The nanobody covered a largely helical surface of an Acb2/Tad1 hairpin domain-containing protein from metagenomes, with a loop and a hydrophobic patch at one end and a group of basic side chains at the other. Every structure and outcome here was computed, and none was confirmed by experiment.

Target sequence: MDELEAAFTYQRPTLEQVDQMTTIREKAKELARLIFELCPPSADRTAAIRKVREGVMTANAAIVLGPIPRT

Starting nanobody: QVQLVESGGGLVQPGGSLRLSCVDSRSNFDYYYKNWYRQAPGKERELVAALDNRGNPAYADSVKGRFTISRDNAKNTVYLQMRDLKPEDTAVYYCNLPNLNSLEDDPWGQGTQVTVSS

Co-folded model of the target and the binder:
């Protein structure tokens, strides 16, 4: 069994998984807007918004890669 | 500035067929998920079909086996082929092509009305 290969194997999303990714992204967009509005313009504000986007990207990977599949 | 244009809706009898089209004038069409939503009067918009960026489709149970999502990357177009239409399929249909890895707002088109009546 090669768990590393399984962890990087693309899995096609179900409609439920598309809904999950969309829900997470919508909440992340709300957070990013709040950061933009409440924080003064700065490198830290820019970095915070980037980190929110990176969190979404990682969550999407977790959803579409899912648990390591077995035969 | 209109970026998504849906078309192909109309009035059809139960059991009939329609093919919806959605043209996206943005660049990077290949990288987006392609989603079809519908919204009936007084109801929330619901996702009925999705196509990932590799062309893998997914469908809501209510339309599985009757609807087919597809794409033509050369024409920046996504399609929804609807067959065996039922009165409950009556709605405004919208396409939505998000980059799920970005926080940018996604455009929505005007939608296209599908009416299935006896």
């Amino acid at each position: 069994m090669d768990e590393l290969e399984a962890a990087f194997t693309y899995q096609r999303p179900t409609l439920e998984q598309v809904d999950q990714m969309t829900t997470i992204r919508e909440k992340a967009k709300e957070l990013a807007r709040l950061i933009f509005e409440l924080c003064p313009p700065s490198a830290d504000r820019t970095a915070a918004i980037r980190k929110v986007r990176e969190g979404v990207m990682t969550a999407n990977a977790a959803i579409v890669l899912g648990p390591i599949p077995r035969t | 500035q209109v970026q998504l244009v849906e078309s192909g809706g109309g009035l059809v009898q139960p059991g009939g067929s329609l093919r919806l089209s959605c043209v996206d004038s943005r660049s990077n069409f290949d990288y987006y998920y392609k989603n079809w939503y519908r919204q009936a009067p007084g109801k929330e918009r619901e996702l009925v079909a999705a196509l990932d960026n590799r062309g893998n489709p997914a469908y809501a149970d209510s339309v599985k086996g009757r609807f087919t999502i597809s794409r033509d990357n050369a024409k920046n177009t996504v399609y929804l082929q609807m067959r065996d239409l039922k009165p409950e399929d009556t709605a405004v249909y919208y396409c939505n092509l998000p980059n799920l890895n970005s926080l940018e707002d996604d455009p929505w088109g005007q939608g296209t009305q599908v009416t299935v009546s006896s």

Numbering is sequential along each chain, with no antibody scheme. At the start, the binder's CDR2, Y33 in CDR1 and framework L47 covered the target's Y10 to T14 loop and nearby L15, V18 and M21. CDR3 lay across the helices, reaching target R25, K29, R33, R53, M57 and N60. Each variant was built on the current lead and compared with it.

## Variant 1: A50V, L100Y, S102D

Together these changes were computed to be favorable. In CDR2, valine added target L15 to alanine's contact with V18. In CDR3, Y100 kept leucine's contact with target M21 and backbone hydrogen bond to N60, and also reached and hydrogen-bonded to T22. D102 added a salt bridge to target R25. Any of these gains could have contributed, and all three changes entered the current lead.

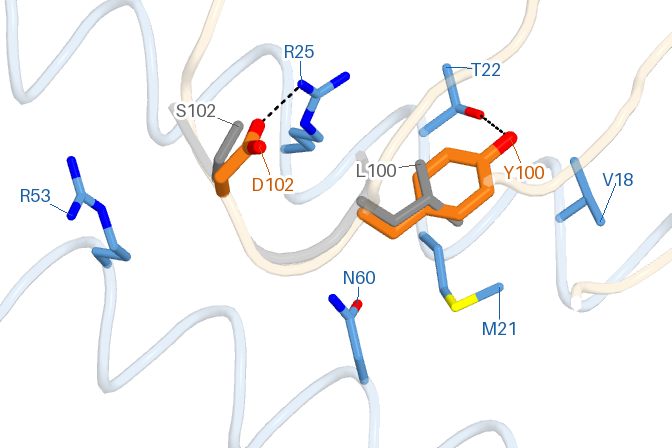
L100Y and S102D near target M21, T22, R25 and N60, with old side chains gray, new ones orange and target residues blue. Throughout, dashed lines are the polar contacts of just the one model drawn; the text follows the consensus of the predictions, so the two can differ.

## Variant 2: Y100V

This change was computed to be strongly unfavorable. The model could not place the binder reliably, so the new contacts were unknown. Valine was probably too short to span target M21 and T22 as tyrosine had.

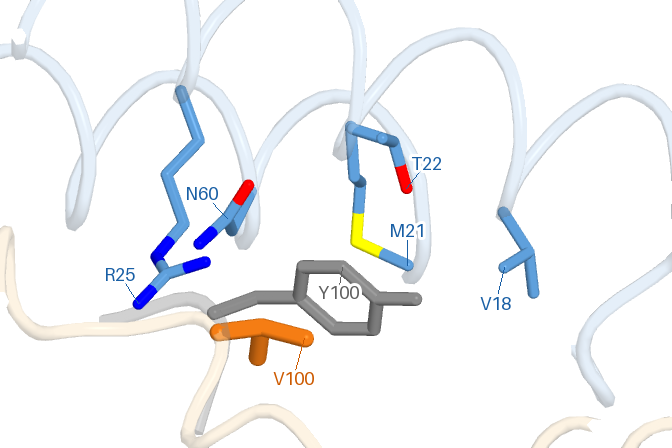
Y100V near target M21, T22 and N60.

## Variant 3: Y33L, V50Q

The pair came out as highly unfavorable, with no dependable binding arrangement. Binder Y33 had touched target V18 and M21, and V50 had touched L15 and V18. Losing a ring or putting a polar amide against this hydrophobic patch could each have been costly.

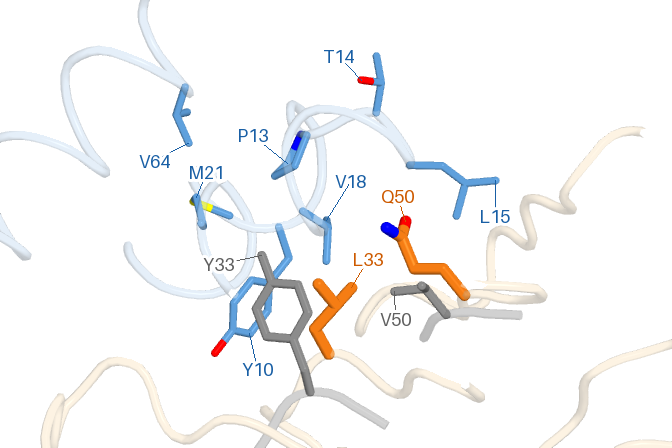
Y33L and V50Q near target L15, V18 and M21.

## Variant 4: D52N

Replacing this CDR2 acid with its amide was computed to be favorable. Binder N52 stayed against target P13 but lacked aspartate's hydrogen bond to Y10, and binder R54 drew away from Y10. These losses did not explain the gain, though a neutral group may be easier to bury beside proline. N52 joined the current lead.

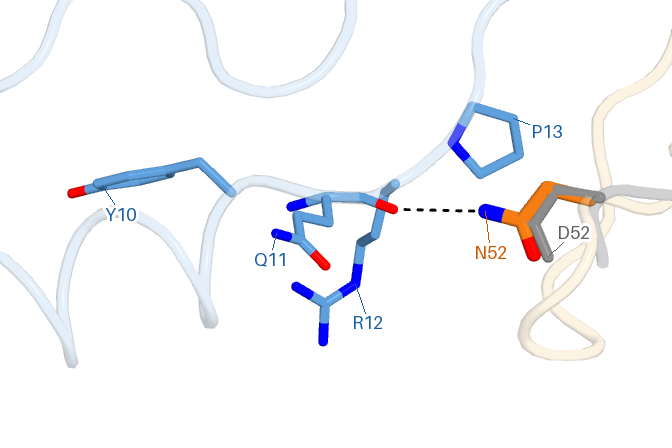
D52N beside target Y10 and P13.

## Variant 5: R54P, D102F, D106L

The calculation found this set very unfavorable. Binder P54 met target Y10, and L103 gained contact with target A28 and V56. However, F102 kept only the backbone hydrogen bond to target R25, and L106 made no lasting contact. Removing both salt bridges to R25 was a likely cause, although the proline's effect could not be separated.

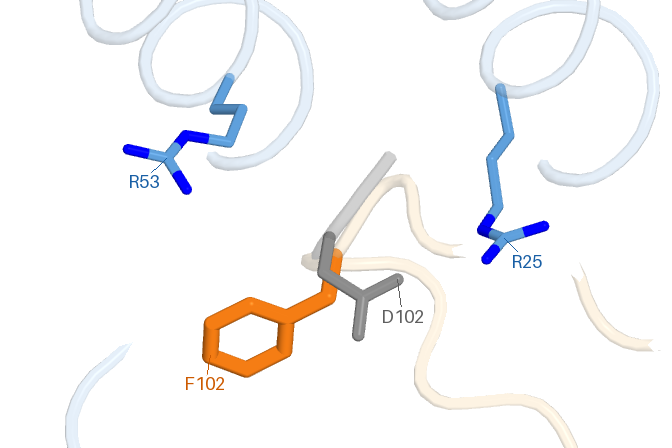
D102F near target R25 and R53.

## Variant 6: Y100I

Isoleucine here was computed to be strongly unfavorable. It touched target M21 and N60 and preserved the backbone hydrogen bond, but lost T22. As with valine, a branched aliphatic side chain seemed unable to match the ring's reach.

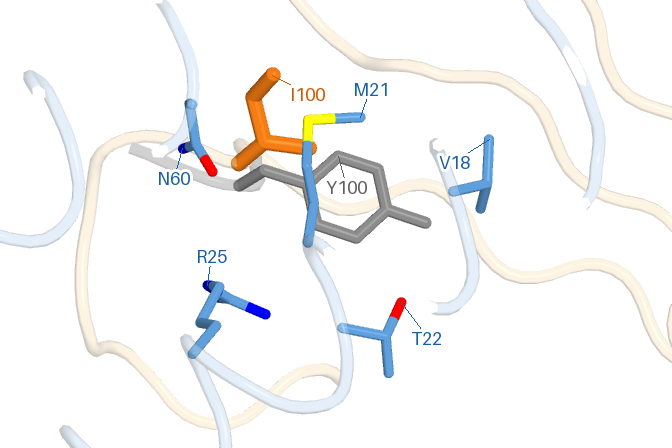
Y100I near target M21, T22 and N60.

## Variant 7: R54Q, N99Q

These two changes were computed to be unfavorable. Binder R54 had only grazed target Q11, and Q54 held no consistent contact. Q99 retained the backbone hydrogen bond to target R25, while binder A58 lost target P13. Such small differences left the cause unclear.

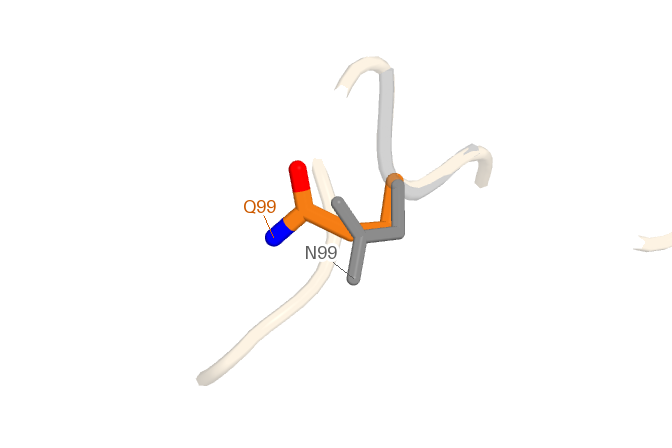
N99Q, with no target residue close enough to be drawn.

## Variant 8: V50M, N53K

The computed effect of this CDR2 pair was favorable. Binder M50 covered target P13, L15 and V18, as valine had in the current lead, and K53 just brushed target Y10. Binder N52 gained a hydrogen bond to the Y10 backbone, R54 returned to Y10 and A58 reached T14, while Y33 lost V18. CDR2 may have settled more closely against the target loop, though neither change could be credited alone. Both were carried forward.

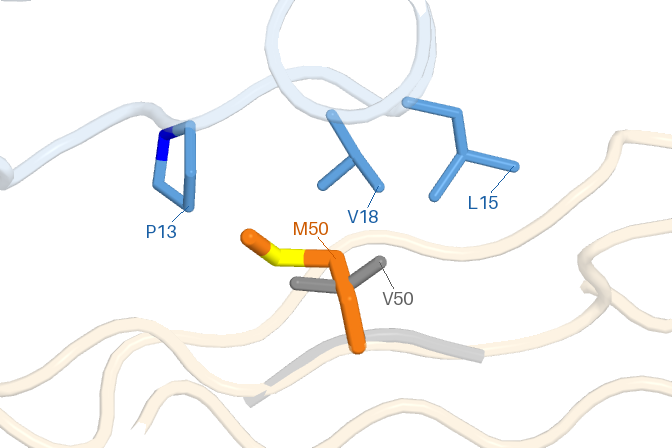
V50M against target P13, L15 and V18.

## Variant 9: K53N, N101G, D102S

This combination was computed to be heavily unfavorable. Binder N53 hydrogen-bonded to target Y10, but N52 lost its bond there. Glycine gave up binder N101's hold on target M57 and its hydrogen bond to N60, and S102 gave up the salt bridge to R25. The CDR3 losses plausibly outweighed the new contact.

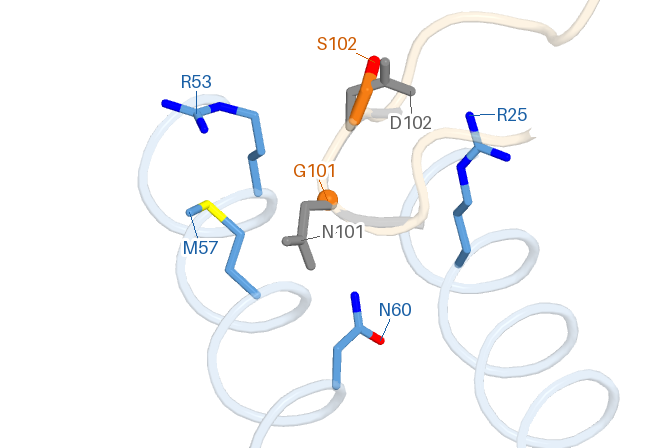
N101G and D102S near target R25, M57 and N60.

## Variant 10: R54V, N99Q, Y100R

A large unfavorable effect was computed, and the binder's position became uncertain. The changes removed binder R54 from target Y10 and the Y100 ring from M21 and T22. Arginine at 100 would also bring positive charge near target R25, a possible source of repulsion.

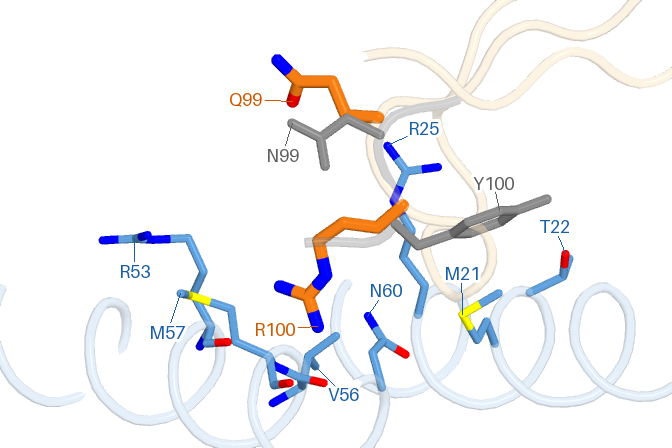
Y100R and N99Q laid onto the earlier pose, near target M21, T22 and R25.

## Variant 11: N99R, L103Y, D105E

These CDR3 changes were also computed to be strongly unfavorable, yielding no trustworthy complex. Binder L103 had rested against target K29 and R53, and D105 had formed salt bridges with K29 and R33. A bulkier ring, a longer acid or an added positive charge could each have disturbed the fit to this basic surface.

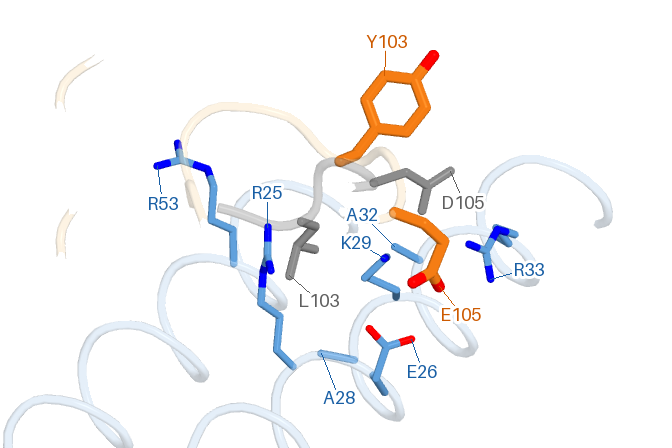
L103Y and D105E laid onto the earlier pose, near target K29, R33 and R53.

## Variant 12: R54K

This swap was computed to be about neutral. Lysine kept the charge but lost arginine's contact with target Y10, suggesting that this contact mattered little. The current lead retained R54.

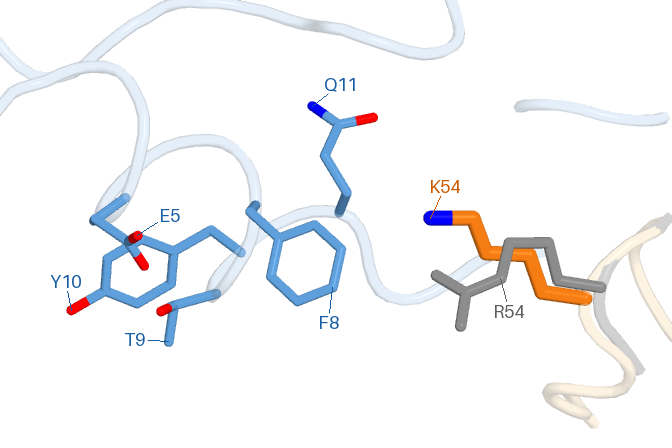
R54K near target Y10 and Q11.

## Variant 13: Y33L, N52H

In the computation these changes were very unfavorable, and the binder shifted on the target. Binder L33 touched target V18 instead of M21. H52 met target R12 and hydrogen-bonded to the backbone of P13 rather than Y10. Framework Y37 gained hydrogen bonds to target D19 and T22, but these apparently did not make up for CDR2 losing contacts with the target loop.

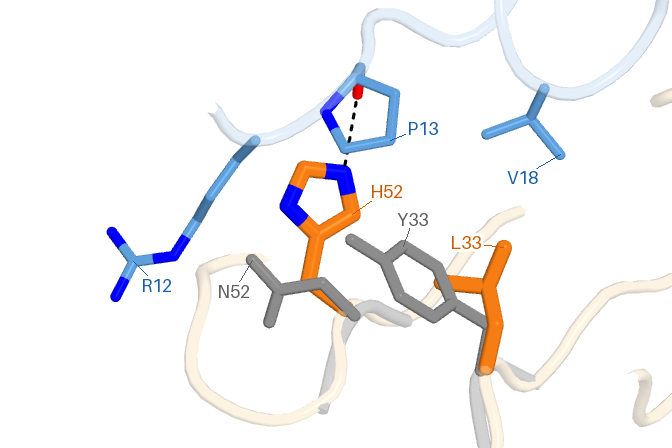
N52H and Y33L near target R12, P13 and V18, with the old binder laid onto the new pose.

## Variant 14: N35V, N99S, Y100D

The trio was computed to be highly unfavorable, and no reliable placement emerged. Binder N35 in CDR1 had only skimmed target V18, and N99 had bonded to R25 through its backbone. The likeliest problem was a short, charged aspartate replacing the ring over target M21 and T22.

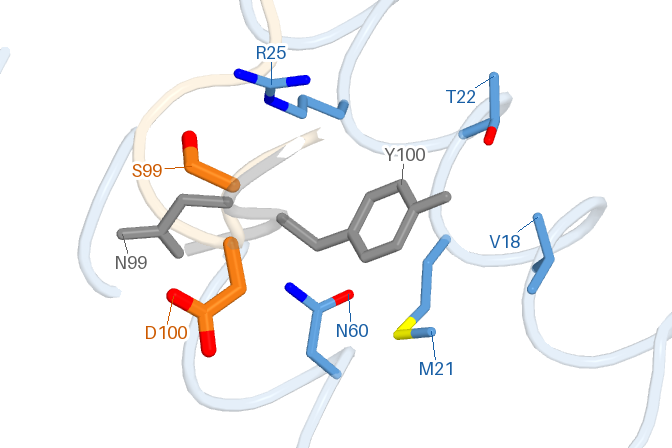
Y100D and N99S laid onto the earlier pose, near target M21, T22 and R25.

## Variant 15: N52L, A58D

This pair had a strongly unfavorable computed effect and left the docking unresolved. Leucine could not supply binder N52's side-chain hydrogen bonding at the target loop. Binder A58 had sat against target P13, T14 and L15, where a larger, charged group would probably fit poorly.

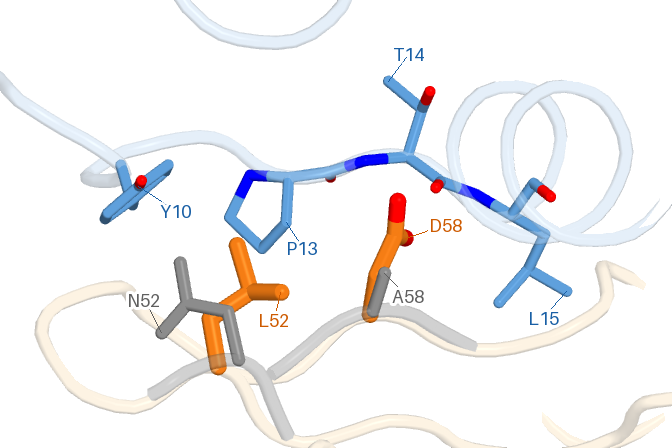
A58D and N52L laid onto the earlier pose, near target Y10, P13, T14 and L15.

## Variant 16: N99W, Y100K

The prediction was very unfavorable, again without a credible complex. Lysine replaced the binder's ring at target M21 and T22 with a positive charge near R25. Tryptophan might also have distorted the CDR3 backbone that bonded to R25.

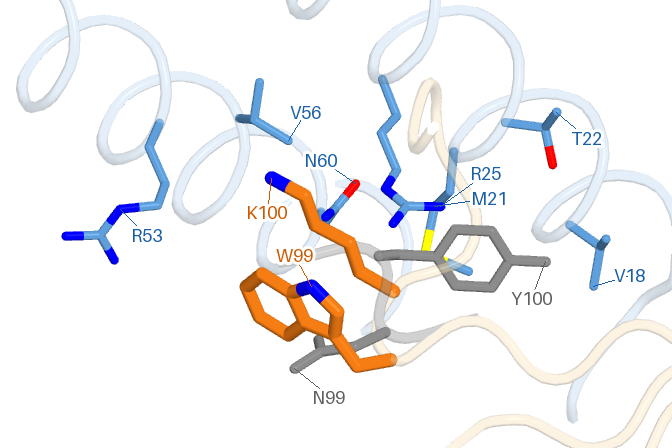
Y100K and N99W laid onto the earlier pose, near target M21, T22 and R25.

## Variant 17: N56T, L103F

These changes were computed to be strongly unfavorable. Binder F103 added target A28, A32, V52 and V56 to leucine's contacts with K29 and R53. Meanwhile binder T56 lost target Q11, N52 lost its hydrogen bond to Y10, and A58 lost L15. The broader CDR3 contact did not compensate, and either change might have loosened CDR2.

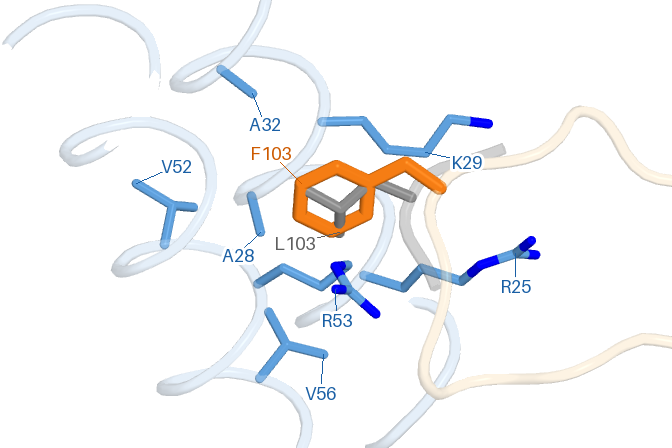
L103F among target A28, K29, A32, V52, R53 and V56.

## Variant 18: M50A, N52D, Y100L

Restoring these three starting residues was computed to be heavily unfavorable. Binder A50 kept only target V18, losing P13 and L15, and L100 lost T22. D52 still hydrogen-bonded to target Y10, but binder N56 and A58 left P13. The result agreed with the earlier gains without separating their shares.

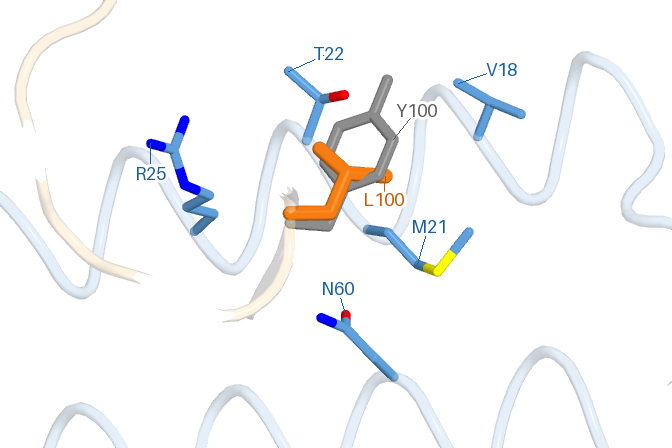
Y100L near target M21, T22 and N60.

## Variant 19: D106F

This single CDR3 change was computed to be strongly unfavorable. Phenylalanine lay against target R25 but could not form aspartate's salt bridge, and CDR2 lost contacts with target Y10 and Q11. The charge pairing therefore appeared to matter more than simply covering the arginine.

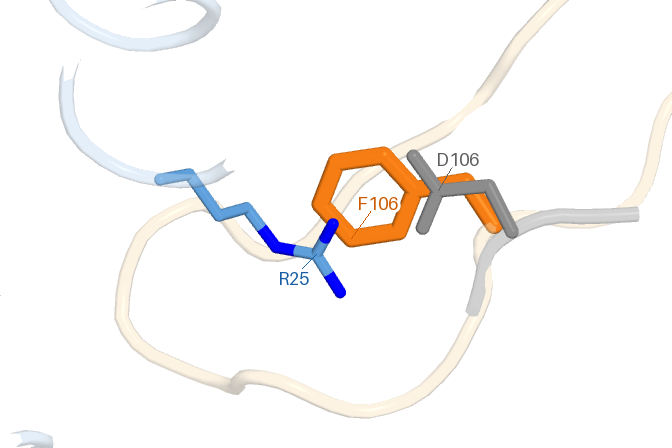
D106F beside target R25.

## What the predictions favored

The best design was variant 8, which differed from the start by A50M, D52N, N53K, L100Y and S102D. It was computed to be far more favorable than the start, with moderate confidence in its predicted interface.

Final nanobody: QVQLVESGGGLVQPGGSLRLSCVDSRSNFDYYYKNWYRQAPGKERELVAMLNKRGNPAYADSVKGRFTISRDNAKNTVYLQMRDLKPEDTAVYYCNLPNYNDLEDDPWGQGTQVTVSS

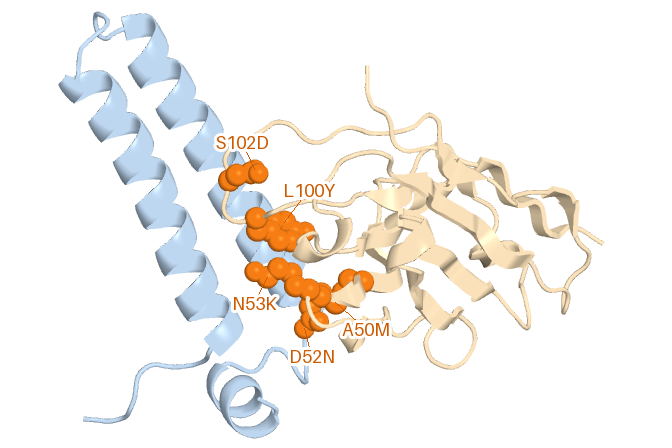
The whole final complex, with the target pale blue, the binder pale orange and side chains that differ from the start as orange spheres.

The predictions favored acidic binder residues facing the target's basic side chains: D102 and D106 at R25, and D105 at K29 and R33. Of these, only D106 was tested alone. Binder Y100 was preferred over target M21 and T22, with N101 beside M57 and N60, and L103 against K29 and R53.

At the other end, the favored design had hydrophobic M50 and L47 over target L15 and V18, and Y33 on M21. Small A58 and the neutral amide of N52 sat against the target loop. Binder position 54 accepted lysine as well as arginine.

The clearest things to avoid, according to the predictions, were valine or isoleucine at binder position 100 and loss of the acid at 106. Evidence from combined changes also argued against charge at 100 or 58, leucine at 33, glycine at 101 and larger rings at 103, even where they added contacts.